# Reading a nanobody interface with a DUF4440 protein

The target is a DUF4440 domain-containing protein from Pseudomonadota.

Target sequence: MINMTDEQILTELKSREPIFHREEFGRKRHDFEAMMDEGFWEVGASGNIYTKDHVLDGLEERYSKSYEETWQNPRDFKCRQLSEDTFLLTYTLTQDKTRITRRSTIWKFYDGNWKIMYHQGTVVC

Starting nanobody, numbered sequentially along the chain: QWQLVESGGGLVQAGGSLRLSCTASGFTFSTSVMGWYRQTAGNEREWVAFISSGGITTYADSVEGRFTISRDNAKNTVYLQMNSLKPEDTAVYYCAAREYFDSPGYVDSYWGQGTPVTVSS

Predicted starting complex, target first:
């Protein structure tokens, strides 16, 4: 059983978003893998499906070179408990001042650690 | 290979108008954010305007109300209508594209070679 209030859970999960773009949680392949559930997968804002290994390969490549973050103003956070240890976090994200996406992340709490089960982005038309 | 080709620059008197065009190829235009930057000698490039794939526009304070960005996805073309031009608008104008990739969520930037605009007083 998670010994945290709804407010504490929301605060903790907000600090981890946007996923993989928070250098304080690491920037190496093993850091990213530690954040992911064994079955992690995602659907990109394009509609494409990405496996855990594909995401890890891409993150390793990205952080091997210089990269500027383009995200701004993560907002409209809502957290919904799905089971005793599983939560749906949704929010809105802006990139480059004008590109707006809606993000959904399913988080699971594993014995003191948060792991990502699923992520999906959708472009606001 | 991607390409951005600007046109429409030139010499114009203060108070006049110009319309810049930028035609894109070699990347997915319809899902990219398109925009314009400008640069004067010895200075960093200055952001002027962006337009999202869905048509949401944003402008630098110095040009808002005078400049209008638009796009035609069927022609892979972005436009900058520049009205009420001032001598301080004199610069090389660069077309810019931001192509978004999902996983792990990164962005590629593409730049045109620039089109000069001179506004005489």

All structures and binding effects here are model predictions, and experiments might show something different.

## CDR1 and CDR3 around target Asp96

Here's what p.Val33Glu + p.Arg98His did to the starting binder: it sharply lowered predicted affinity. In CDR3, Arg98 had formed a salt bridge with target Asp96, while Val33 in CDR1 had grazed target Thr98 and Arg99. The variant could not be placed reliably. Histidine is shorter than arginine and mostly neutral, and glutamate could bring an unwelcome charge near target Asp96, so either edit may have contributed.

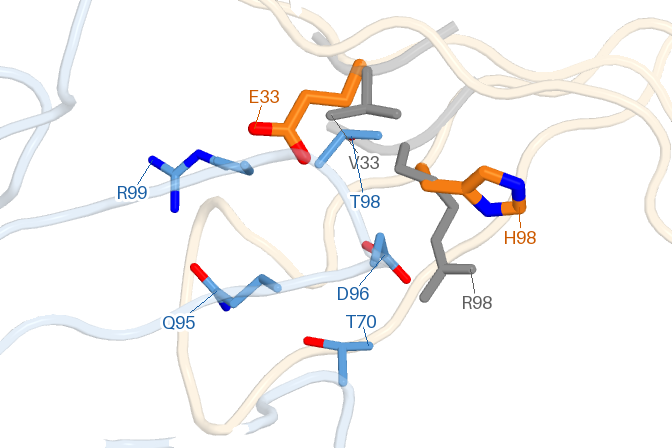
Edits p.Val33Glu + p.Arg98His overlaid on the earlier pose, with old side chains gray, new ones orange, and target residues including Asp96, Thr98 and Arg99 blue. Here and below, any dashes link polar atoms that lie close in one sampled model; the text counts only contacts that most of the models share.

Against the current lead, still the starting design, p.Tyr100Glu + p.Gly105Val lost heavily on predicted binding. Binder Tyr100 had rested against target Gln95, Asp96 and Arg99, hydrogen bonding to the aspartate. The backbone of binder Gly105 had hydrogen bonded to target His21 and Arg62. No dependable pose emerged, but an acid beside an acid and a branched side chain in glycine's place are both plausible liabilities.

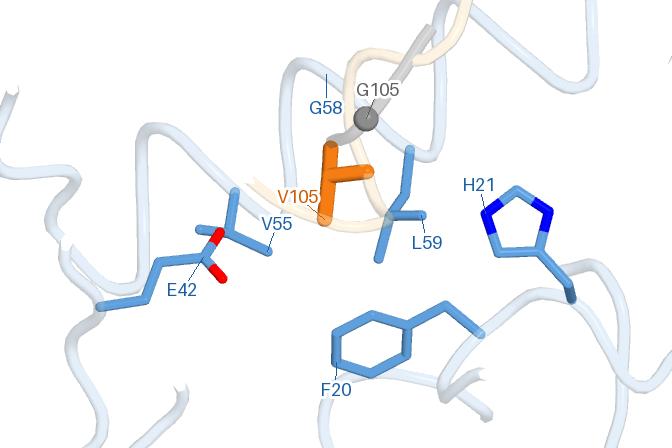
Edit p.Gly105Val with target residues including Phe20, His21 and Leu59.

## CDR2, CDR3 and the target's Asp96 to Thr98 stretch

There was reason to expect that p.Gly54Val + p.Thr58Ala made binding stronger, and this CDR2 variant became the current lead. Gly54 had lacked a steady partner, whereas valine offered a nonpolar surface to target Cys125. Thr58 had leaned on target Thr98, while alanine only brushed it and neighbouring Lys97. Binder Ile56 now met target Thr98, and binder Asp102 traded a hydrogen bond to target Tyr50 for a salt bridge with target Arg99. The new packing may have helped, but the edits share the credit.

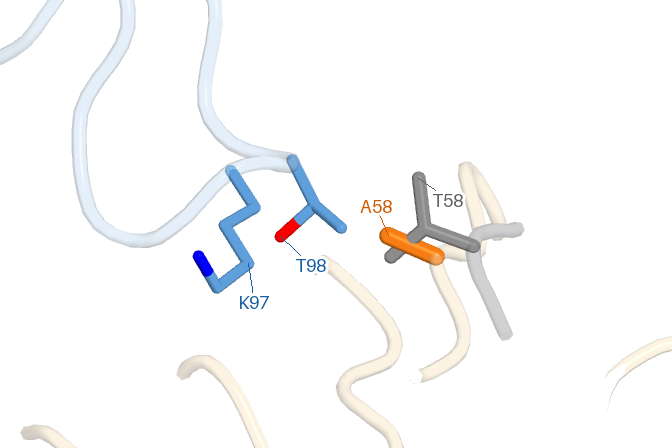
Edit p.Thr58Ala beside target Lys97 and Thr98.

Here's what p.Arg98Leu did: it lowered predicted affinity. In the current lead, binder Arg98 formed salt bridges with both Glu68 and Asp96 of the target. Leucine still touched the aspartate but could pair with neither charge, and binder Val107 lost its contact with target Thr70. This acidic patch seems to reward positive charge beyond simple bulk.

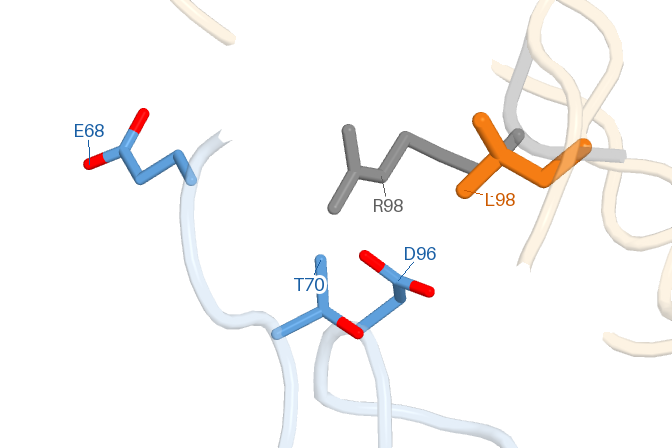
Edit p.Arg98Leu with target Glu68, Thr70 and Asp96.

Against the current lead, p.Ser52Gln + p.Val107Thr was predicted to lose by a wide margin. Binder Ser52 had sat against target Thr98, and binder Val107 against target Thr70. One edit lengthened a small side chain and the other made a nonpolar one polar. Without a trustworthy pose, their effects could not be separated.

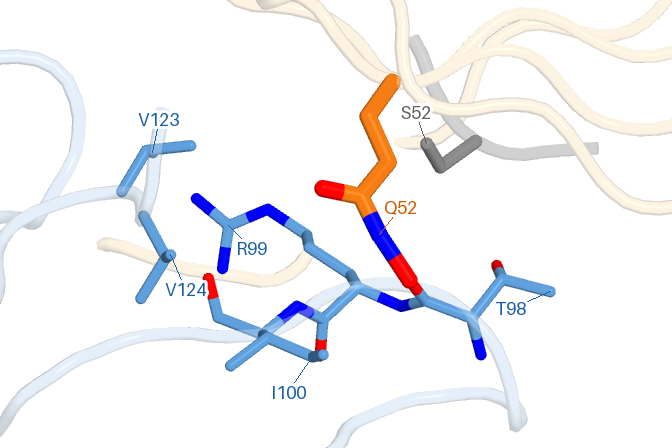
Edit p.Ser52Gln with target residues including Thr98, Arg99 and Val123.

There was reason to expect that p.Ala58His + p.Tyr100Asp made binding much weaker. The step put a ring where binder Ala58 had skimmed target Lys97 and Thr98, and removed the ring lying on target Gln95, Asp96 and Arg99. The resulting pose was uncertain, so crowding at the first site and repulsion from target Asp96 at the second remain only possibilities.

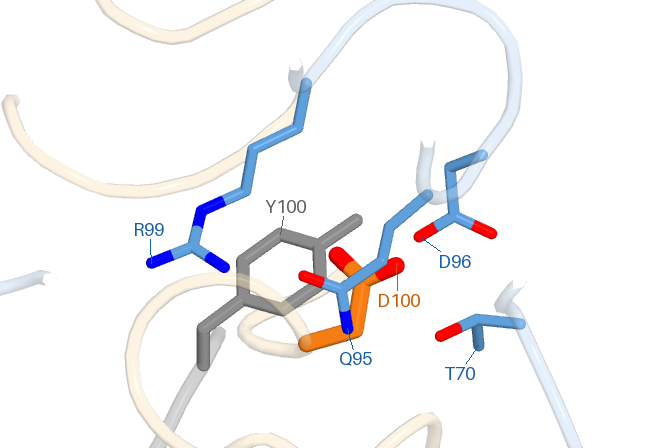
Edit p.Tyr100Asp overlaid on the earlier pose, with target Thr70, Gln95, Asp96 and Arg99.

## The loops facing target Arg62, Thr98 and Arg99

Here's what p.Thr57Leu + p.Tyr106Trp did: it left predicted affinity about the same. Binder position 57 made only glancing contact with target Thr98 before and after, and either aromatic ring at 106 lay against target Arg62. Binder Asp102 lost its salt bridge to target Arg99 without an evident net cost. Neither edit was kept.

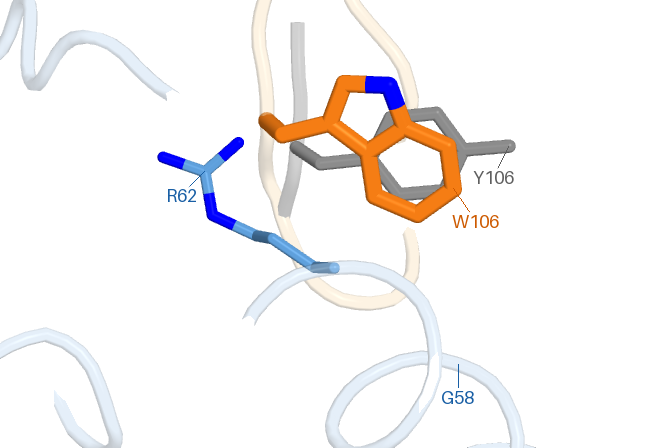
Edit p.Tyr106Trp near target Gly58 and Arg62.

Against the current lead, p.Ser52Glu roughly tied on modelled binding and was set aside. Where serine had touched target Thr98, glutamate formed a salt bridge with target Arg99 and reached target Val123. The pose shifted: binder Trp47 moved from target Lys97 to Thr98, binder Phe50 moved from target Asp96 to Arg99, and binder Ile56 replaced Val54 against target Cys125. A longer side chain could therefore fit, with gains and losses apparently cancelling.

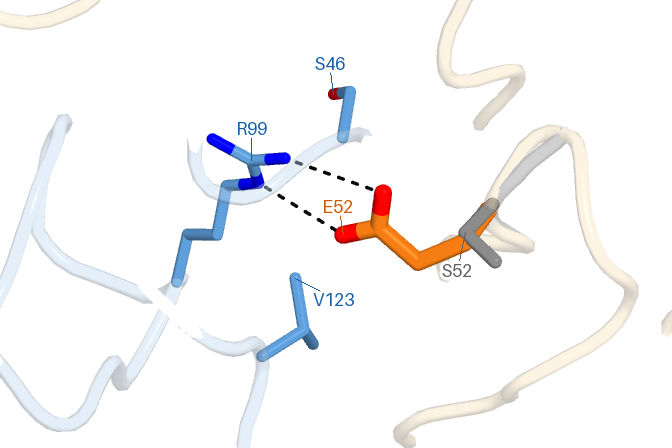
Edit p.Ser52Glu with the old binder overlaid on the new pose, near target Ser46, Arg99 and Val123.

Much weaker binding was to be expected from p.Phe50Arg + p.Gly105Gln. Binder Phe50 had pressed against target Asp96, and Gly105 had lightly touched target His21 and Arg62. Arginine might look like a natural partner for that aspartate, yet no convincing pose resulted. Losing a flat aromatic surface, enlarging the glycine, or both could be responsible.

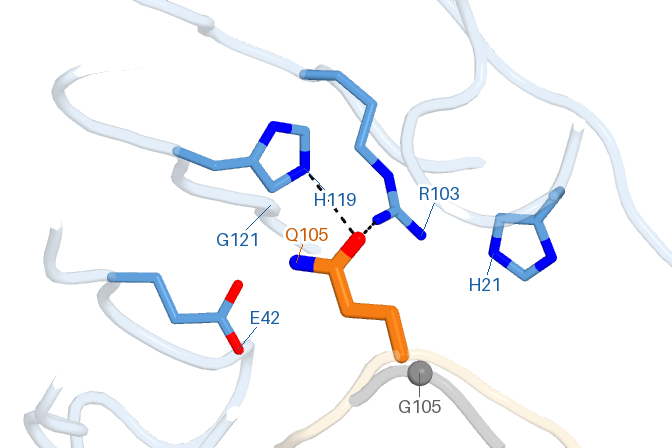
Edit p.Gly105Gln with target residues including His21, Glu42 and His119.

Here's what p.Tyr106Trp did alone: it kept predicted affinity essentially unchanged. Tryptophan lay against target Arg62 just as tyrosine had. Both rings suit arginine's flat, charged end, and the larger one found no additional partner. Tyrosine stayed.

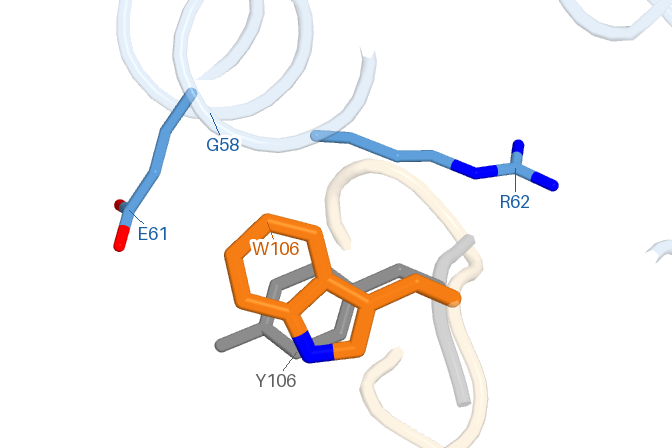
Edit p.Tyr106Trp with target Gly58, Glu61 and Arg62.

## Along target Gln95 to Arg99

Against the current lead, p.Tyr100Asp by itself lost on predicted binding. Tyrosine's packing with target Gln95, Asp96 and Arg99 vanished along with its hydrogen bond, and aspartate found no lasting contact. The binder shifted, bringing its Val33 onto target Arg99 and moving its Pro104 from target Gly58 and Leu59 to Ile19 and His119. This suggests that the tyrosine helps position CDR3 as a whole.

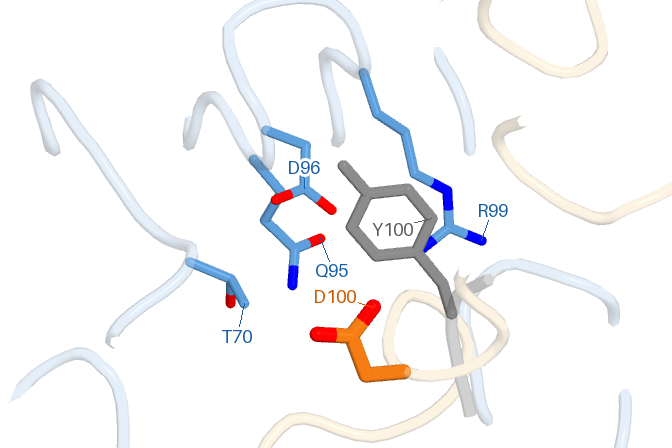
Edit p.Tyr100Asp with target Thr70, Gln95, Asp96 and Arg99.

There was reason to expect that p.Ala58Val made binding neither stronger nor weaker. Valine settled against target Lys97, which alanine had only brushed. Binder Phe50 also reached that lysine, and binder Val33 gained target Thr98 and Arg99, while binder Ile56 lost target Thr98. The extra contacts brought no clear benefit, and alanine remained.

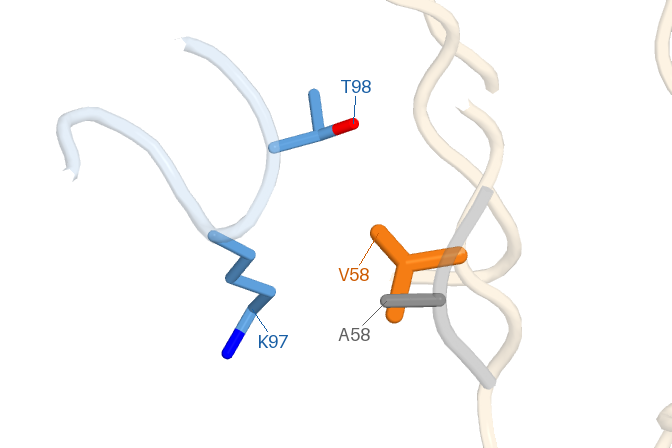
Edit p.Ala58Val beside target Lys97 and Thr98.

Here's what p.Tyr100Asp + p.Gly105Glu did: it reduced computed affinity. In a shifted pose, binder Asp100 formed a salt bridge with target Arg99 and hydrogen bonds to the backbone of target Ala45 and Ser46. Binder Glu105 merely grazed target His54, away from glycine's former neighbours. Meanwhile, binder Asp102 lost its own bridge to target Arg99, and Pro104 left target Gly58 and Leu59. The new polar contacts apparently could not make up for the tyrosine and the original loop placement.

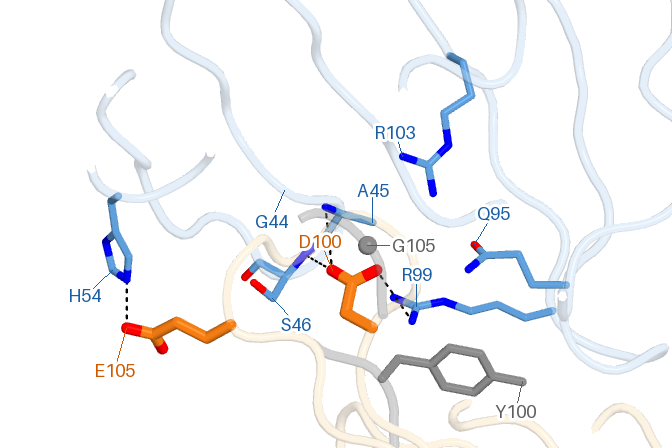
Edits p.Tyr100Asp + p.Gly105Glu with target residues including Ala45, Ser46, His54 and Arg99.

## The edges of CDR3 and CDR2

Against the current lead, p.Phe101His won on predicted binding and was carried forward. Neither side chain made steady contact with the target. Nearby, binder Asp102 regained its hydrogen bond to target Tyr50 while giving up packing with target Ala45 and the salt bridge to target Arg99. Binder Tyr106 picked up target Tyr67. An indirect effect on loop shape is possible, but the contacts do not clearly explain the gain.

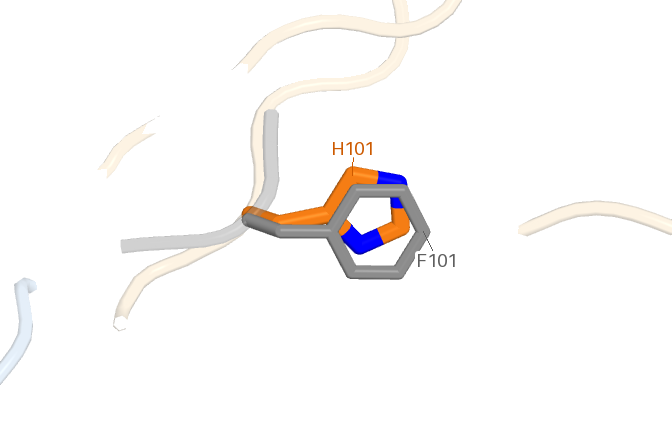
Edit p.Phe101His, with no target residue near enough to draw.

There was reason to expect that p.Ile56Arg made binding stronger, and it too was kept. Isoleucine had rested on target Thr98. Arginine instead lay along target Ile100 and hydrogen bonded to the backbone of target Val124 and Cys125. Its long stem and hydrogen-donating tip probably suit this mix of nonpolar surface and available backbone oxygens. Binder Val54, Pro104 and Val107 gained contacts with target Val123, Arg62 and Glu68 respectively, while binder Tyr106 lost target Tyr67.

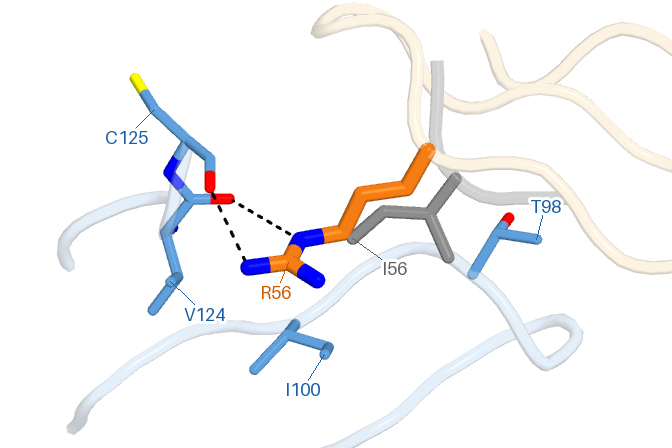
Edit p.Ile56Arg with target Thr98, Ile100, Val124 and Cys125.

## The whole interface

The best design overall carried p.Gly54Val + p.Ile56Arg + p.Thr58Ala + p.Phe101His. It ranked far above the start in predicted binding, with a confidently modelled interface.

Final sequence: QWQLVESGGGLVQAGGSLRLSCTASGFTFSTSVMGWYRQTAGNEREWVAFISSVGRTAYADSVEGRFTISRDNAKNTVYLQMNSLKPEDTAVYYCAAREYHDSPGYVDSYWGQGTPVTVSS

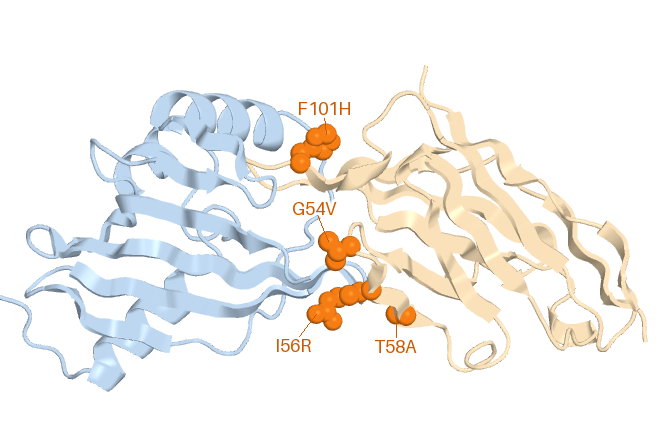
The final complex, with the target pale blue, the binder pale orange and side chains that differ from the start as orange spheres.

In CDR3, the predictions favor a long, positive side chain at 98 for target Glu68 and Asp96, and tyrosine at 100 for target Gln95, Asp96 and Arg99. Binder Asp102 and Ser103 supplied hydrogen bonds around target Glu42, Ser46 and Tyr50, and Pro104 met the target's helix, although none of these was varied. Glycine is the cautious choice at 105, where replacements fared poorly but always came with another edit. Histidine was preferred to phenylalanine at 101, and either tyrosine or tryptophan served at 106.

In CDR2, they favor arginine at 56 reaching the target's C-terminal backbone, alongside nonpolar Val54 and a modest side chain, alanine or valine, at 58. Aromatic Phe50 and framework Trp47 covered target Asp96 and Lys97.

They argue against removing the charge at binder position 98 or placing an acid at 100. They also give little reason to pursue a new salt bridge when it displaces existing packing.